# Tuning an antibody Fv against a CSD domain-containing protein

Target, a CSD domain-containing protein: MPTGTVKWFNTTKGYGFIAPEGGGSDVFVHISAVERSGLTGLADDQKVSFELAEGRDGRQMASDLKLL

Starting Fv, numbered sequentially along each chain: VH: QVQLLESGGKLVKPGGSLRLSCAASGFTISDYLMIWIRQAPGKGLEWISYIFADLSVGIYADSLMGRFTISRDNAKNSLYLQMNSLRTEDTAVYYCARRKLQRNSKGESETFIDHWGQGTLVTVSS VL: DIVMTQSPLSLPVTPGEPASISCRSSQSLLDTNGKTYLEWYLQKPGQSPQLLIYLVSKRYSGVPDRFSGSGSGTDFTLKISRVEAEDAGVYYCMQMNIESITFGGGTKVEIK

Backbone model:
Amino acid sequence: MPTGTVKWFNTTKGYGFIAPEGGGSDVFVHISAVERSGLTGLADDQKVSFELAEGRDGRQMASDLKLL
Amino acid sequence: QVQLLESGGKLVKPGGSLRLSCAASGFTISDYLMIWIRQAPGKGLEWISYIFADLSVGIYADSLMGRFTISRDNAKNSLYLQMNSLRTEDTAVYYCARRKLQRNSKGESETFIDHWGQGTLVTVSS
Amino acid sequence: DIVMTQSPLSLPVTPGEPASISCRSSQSLLDTNGKTYLEWYLQKPGQSPQLLIYLVSKRYSGVPDRFSGSGSGTDFTLKISRVEAEDAGVYYCMQMNIESITFGGGTKVEIK
């Protein structure tokens, strides 16, 4: 299970980014994935676990989020 | 067959606003990641914004600092760029572009910009 | 933010001779999915840009095999094995990650 730390999340814009544990590129997360995970938003510096799902553009995005 | 036609470029004064349009034909615009890119006269290419295929979420170049908004109208099969607080350095040819997704023989996703429009000229001058 | 630096800025070439264009990124372009979204575009005089190479080294449909791309991490190269008159124009490298798209400054290839 990938894990990371929320870099920032903006509920007005409807998206944010997670810094993955172990480095690498930040992972995009859309508010719809946050809501499907039973959450209303993500706080800066919140540790999370997540799955990677491929969007229609072929890029991976966070899904199935859980607060750690 | 696949065509992208930008329109709406004209002369505007600094501080003004302008909406650019990009009419898509030969494909359904909501199936693709769509991009705005500009080129100032005699200069290189500069990315402005893109919008996800399956989400109404725009990502923007930091240099624009909230002055521009990308949007899509699926009923009109069109992409838009709303430009506010225009500056002389916004003078450029503005292109829309389509980012295609395909799968190779191994089933792996590949993506790239396969079509660009002809561009529309925006001139910002007093 | 990722900075893309191309060299040279201008490249006069005699027809039939090879050309090589360098593109360097300020950080690794390796994405979390193991792919590198580094692309090369050609803008011929008076035209919109056109795709040559995607995923570092894959030629787009219809692009002649005299064009080849290579590199990894932060260092990338476009080579033209035998330059033809129709290859004149400005070449741009481009990176895309989910946060941004960044172009190099361009390399103008001129036929002498």

The structures and outcomes here are model predictions, and experiments might show something different.

## 1. VH L55I

Q: VH L55 rests against target H30 and M61. What happens with its isomer, isoleucine?

A: The variant ties with the starting design in silico, so the start remains the baseline. I55 keeps H30 and trades M61 for target F28, apparently an even exchange.

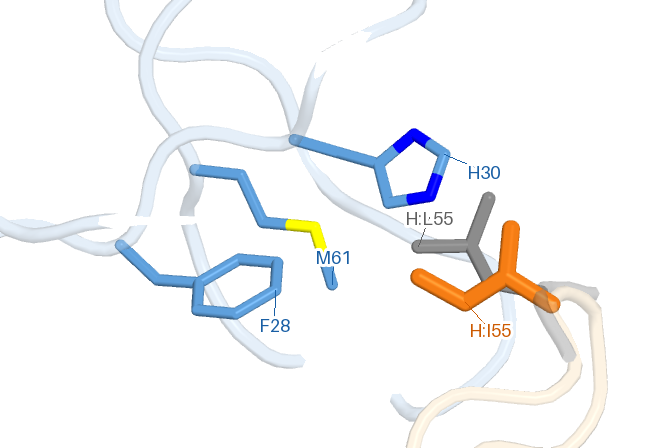
VH L55I, with the old side chain in gray, the new in orange and target F28, H30 and M61 in blue. Dashes in these pictures mark polar contacts in a single prediction; the discussion ignores those that don't recur across predictions.

## 2. VH L33K + VH D54Q + VL N33T

Q: VH L33 lies against target D57, VH D54 meets R56, and VL N33 grazes G58. How do these swaps fare?

A: They underperform in silico and are dropped. No reliable binding pose emerges, so contacts cannot explain why.

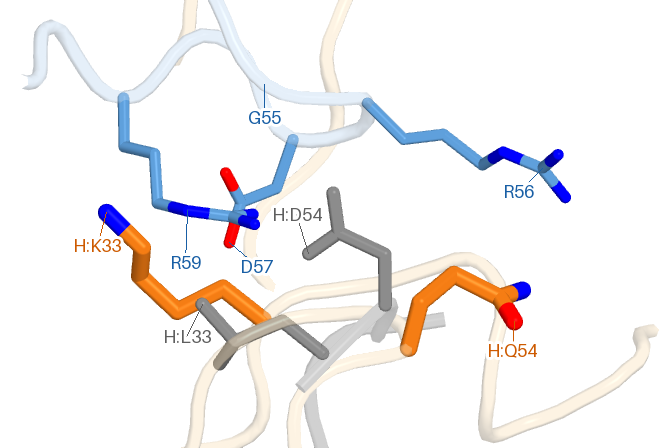
VH L33K + D54Q near target R56, D57 and R59.

## 3. VH F52W + VH G58L + VL I98N

Q: VH F52 contacts target F28, D57 and M61, VH G58 brushes Y15, and VL I98 covers F17 and F28. What comes of enlarging the first two and making the third polar?

A: The variant comes out far behind in the prediction, with no dependable pose. Crowding or lost hydrophobic contact could be responsible, but no swap can be singled out.

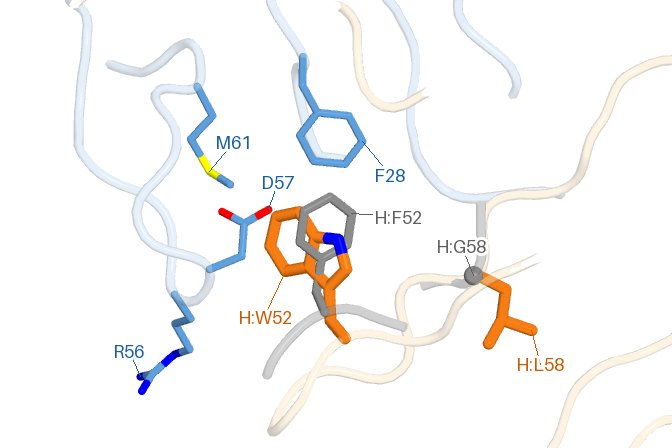
VH F52W + G58L near target F28, D57 and M61.

## 4. VH F52V + VH L55Y + VL D31Y

Q: VH F52 and L55 together cover target F28, H30, D57 and M61, while VL D31 forms a salt bridge with R59. Does redistributing aromatic rings help?

A: This combination underperforms in silico. V52 meets target R56, Y55 meets H30 and S32, and Y31 leans on R59 without pairing charges. Losing the salt bridge and the ring against F28 may both matter.

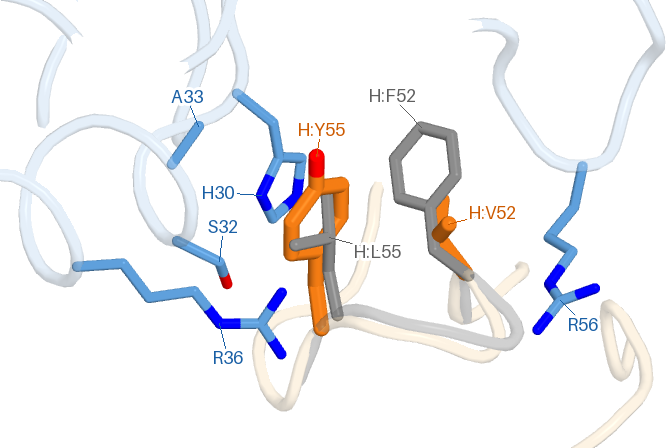
VH L55Y + F52V near target H30, S32 and R56, with the old binder overlaid on the new pose.

## 5. VH V57I + VH T111N + VL T32L

Q: VH V57 touches target Y15, F28 and H30, VH T111 skims D57, and VL T32 sits against S25. What do somewhat larger residues do here?

A: Together they outperform the baseline in silico and are carried forward. I57 concentrates on Y15, N111 stays peripheral, and L32 reaches target P20, F50 and L52. VL N33 also gains a hydrogen bond to target Q60. Leucine covering a hydrophobic patch is a plausible cause, though its effect is not isolated.

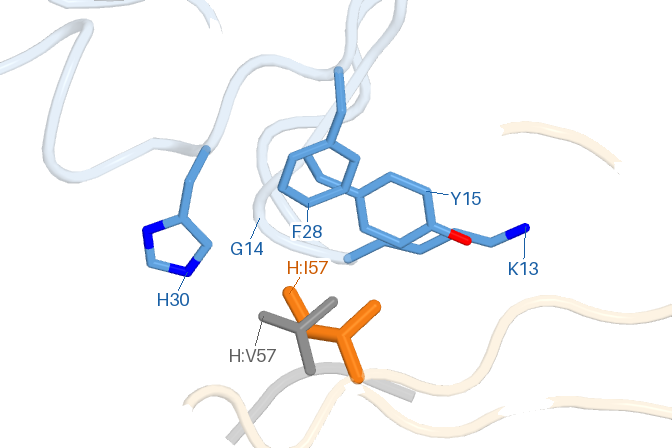
VH V57I near target Y15, F28 and H30.

## 6. VH F52Q

Q: VH F52 now nestles against target F28, R59 and M61. Can glutamine do that job?

A: The swap comes out behind in the prediction. Q52 retains only F28, and neighboring VH A53 loses target D57. The broad phenyl ring probably fills this space better than a slim polar chain.

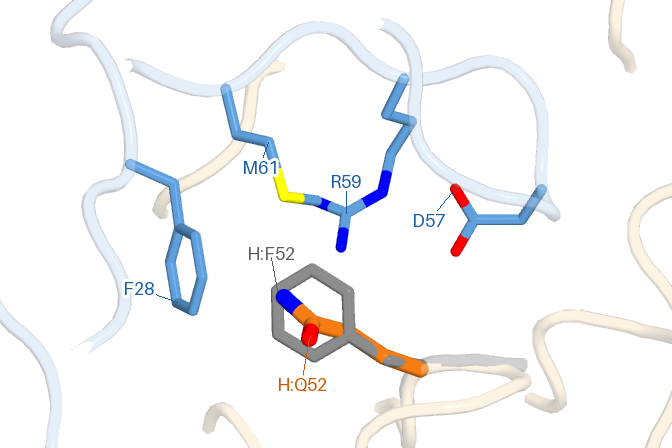
VH F52Q among target F28, D57, R59 and M61.

## 7. VL D31Q

Q: VL D31, originally paired with target R59, has no stable partner in this baseline. What does glutamine change?

A: It comes out ahead in the prediction and joins the baseline. Q31 contacts target S25 and hydrogen-bonds to Q60, which also gains a backbone hydrogen bond with VL N33. The longer, neutral amide seems to reach partners that aspartate misses.

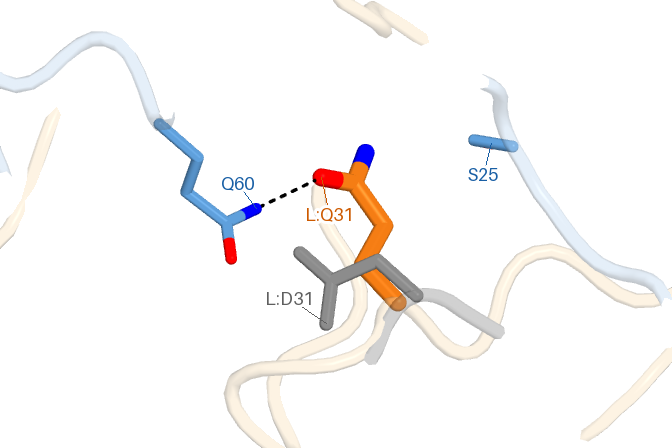
VL D31Q beside target S25 and Q60.

## 8. VH F52M + VH I57L + VL N33S

Q: VH F52 contacts target F28 and R59, VH I57 touches Y15 and F28, and VL N33 holds Q60. How do chemically similar replacements compare?

A: They underperform by a wide margin in silico. M52 loses R59 and S33 hardly reaches Q60, while L57 keeps both aromatic partners. Shape likely matters beyond chemical class, though the blame cannot be divided.

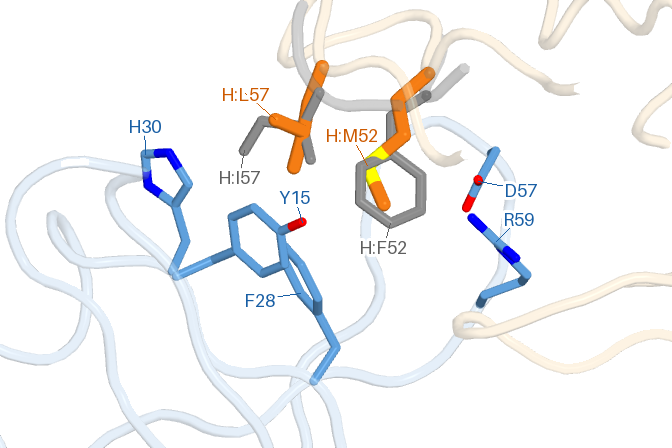
VH I57L + F52M near target Y15, F28 and R59.

## 9. VH D31Q + VH A53Y + VH S109K

Q: VH D31 pairs with target R56, VH A53 makes a backbone hydrogen bond with D57, and VH S109 hydrogen-bonds to E54. What follows from adding bulk around this target loop?

A: The variant lands far behind in the prediction. K109 forms a salt bridge with E54, and both K109 and Y53 bond to the loop's backbone, but the R56 salt bridge disappears and the pose shifts. The new contacts apparently fail to repay that disruption.

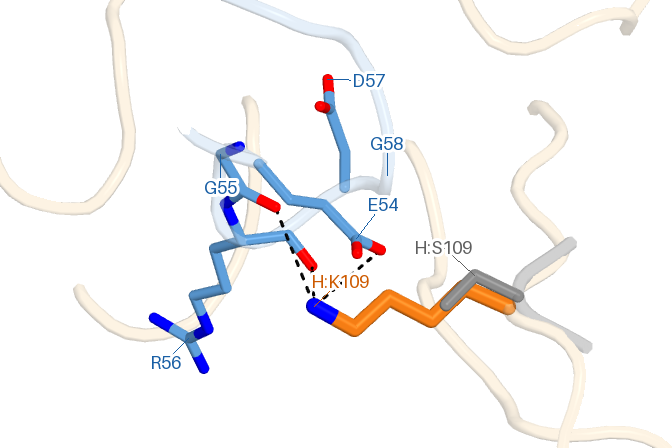
VH S109K along target E54 to G58, with the old binder overlaid on the new pose.

## 10. VL Q27L

Q: VL Q27 only brushes target G24. Does leucine make a difference?

A: The prediction is about level, and Q27 stays. L27 finds no lasting partner, suggesting that this position contributes little.

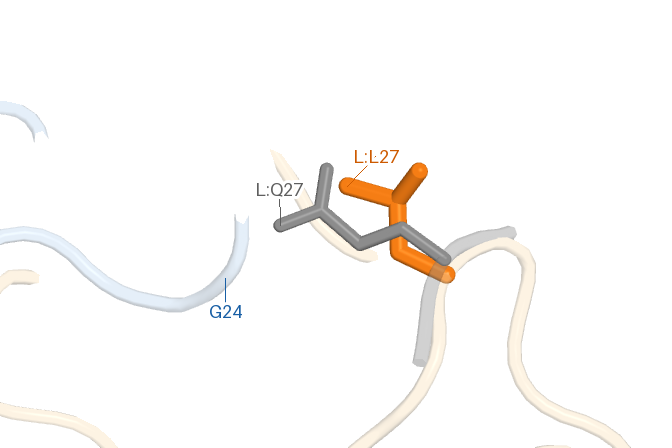
VL Q27L near target G24.

## 11. VH L33S + VH L55I + VL E99R

Q: VH L33 meets target D57, and VH L55 touches F28, H30 and R59. VL E99 pairs with target K7 while lying against F17 and the similarly charged D26. What is the net effect of swapping all three?

A: The set underperforms in silico. S33 adds a hydrogen bond to target R59, I55 loses R59, and VL R99 keeps only F17. The VH D54 salt bridge to R59 and the VL hydrogen bonds to target Q60 also vanish, which may contribute.

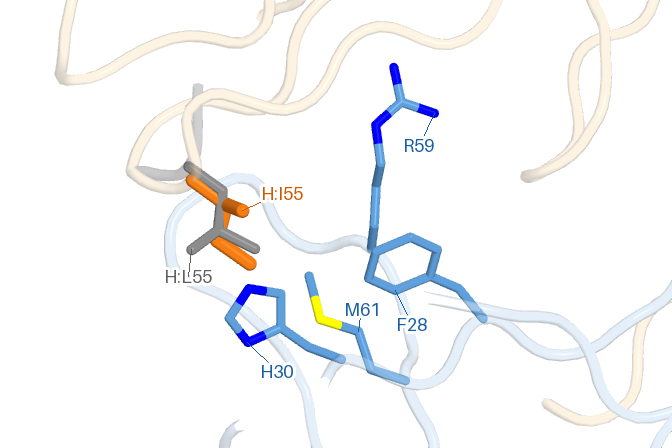
VH L55I near target F28, H30, R59 and M61.

## 12. VH N111Q

Q: VH N111 makes glancing contact with target D57 and G58. What does an extra methylene do?

A: It roughly matches the baseline in silico, so N111 remains. Q111 settles against G58, seemingly too modest a contact to matter.

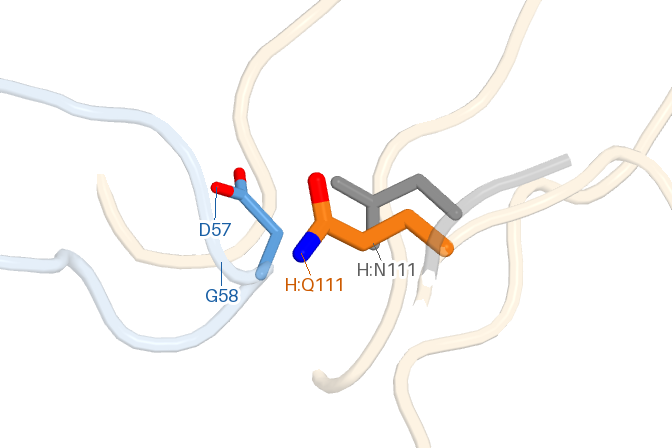
VH N111Q beside target D57 and G58.

## 13. VL I98E

Q: VL I98 lies against target F17, F28 and R59. Would a negative charge suit this spot?

A: Glutamate comes out behind in the prediction. It forms a salt bridge with R59 but leaves both rings, and VH D54 loses its own bridge to R59. The swap probably sacrifices hydrophobic contact merely to relocate a charge pair.

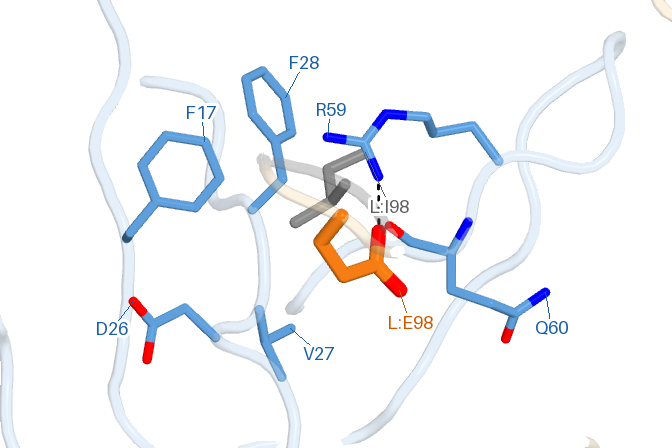
VL I98E among target F17, D26, F28 and R59.

## 14. VL E99R

Q: VL E99 still pairs with target K7 and touches F17 and D26. What happens when its charge is reversed with no other swap?

A: Arginine outperforms glutamate in silico and enters the baseline. It keeps F17 and forms a salt bridge with D26, which apparently outweighs sitting near positive K7 and losing the VL hydrogen bonds to target Q60. That bridge is absent in variant 11, suggesting that the accompanying VH swaps masked the benefit.

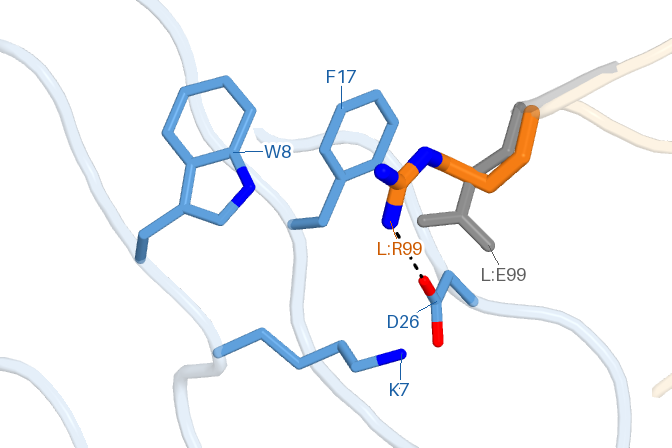
VL E99R near target K7, F17 and D26.

## 15. VH S30Q + VH D31Y + VH S109N

Q: VH S30 skims target R56, VH D31 pairs with it, and VH S109 hydrogen-bonds to E54. How do larger neutral residues fare?

A: They underperform in silico. N109 still bonds to E54, but Q30 and Y31 find no steady partners, and VH R103 loses its salt bridge to E54. The missing charge pairs are the likely cost.

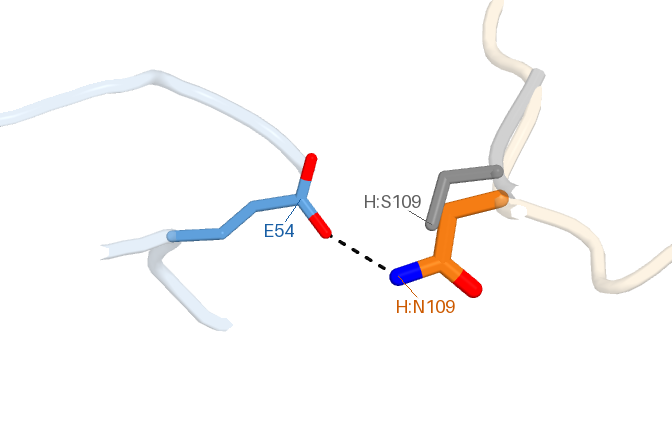
VH S109N beside target E54.

## 16. VH I57M

Q: VH I57 rests on target Y15. What does flexible methionine offer?

A: It comes out far behind in the prediction, despite keeping Y15 and adding target F28. VL I98 loses target D26, but the contacts do not explain so large a drop. Since leucine here also belongs to a losing variant, the position may prefer beta-branched side chains such as valine and isoleucine.

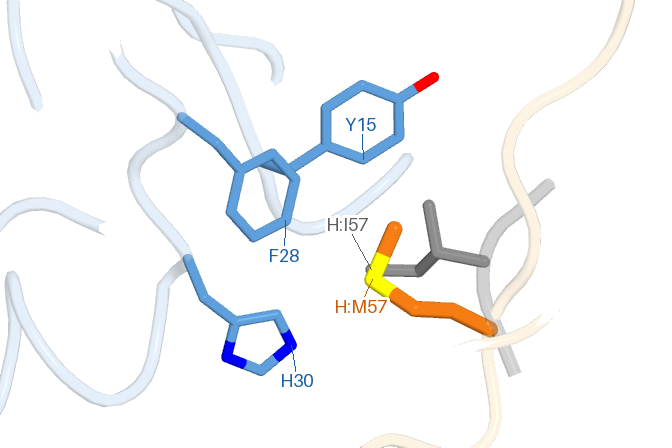
VH I57M near target Y15, F28 and H30.

## The resulting design

The overall best is variant 14, which carries VH V57I + VH T111N + VL D31Q + VL T32L + VL E99R. It far outperforms the start in silico, and its interface is predicted with confidence.

Final sequence: VH: QVQLLESGGKLVKPGGSLRLSCAASGFTISDYLMIWIRQAPGKGLEWISYIFADLSIGIYADSLMGRFTISRDNAKNSLYLQMNSLRTEDTAVYYCARRKLQRNSKGESENFIDHWGQGTLVTVSS VL: DIVMTQSPLSLPVTPGEPASISCRSSQSLLQLNGKTYLEWYLQKPGQSPQLLIYLVSKRYSGVPDRFSGSGSGTDFTLKISRVEAEDAGVYYCMQMNIRSITFGGGTKVEIK

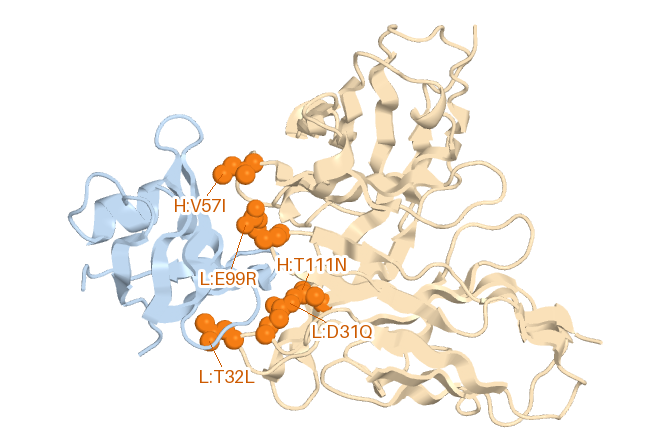
The final complex, with the target in pale blue, the binder in pale orange and the changed side chains as orange spheres.

## What this target wants

The predictions favor hydrophobic cover for target Y15, F17 and F28: phenylalanine at VH 52, leucine or isoleucine at VH 55, and isoleucine at VH 57 and VL 98. Leucine at VL 32 extends that cover to target F50 and L52.

Around this core, they favor matched charges. Acidic VH D31 and D54 face target R56 and R59, VH R103 and the small polar S109 hold target E54, and VL R99 pairs with target D26. Neutral glutamine suits VL 31, beside target S25.

They disfavor polar replacements at VH 52 or VL 98, methionine at VH 57, and combinations that break salt bridges to the target loop from E54 to R59. Extra contacts alone are a poor guide to predicted binding, so weigh each against what it displaces.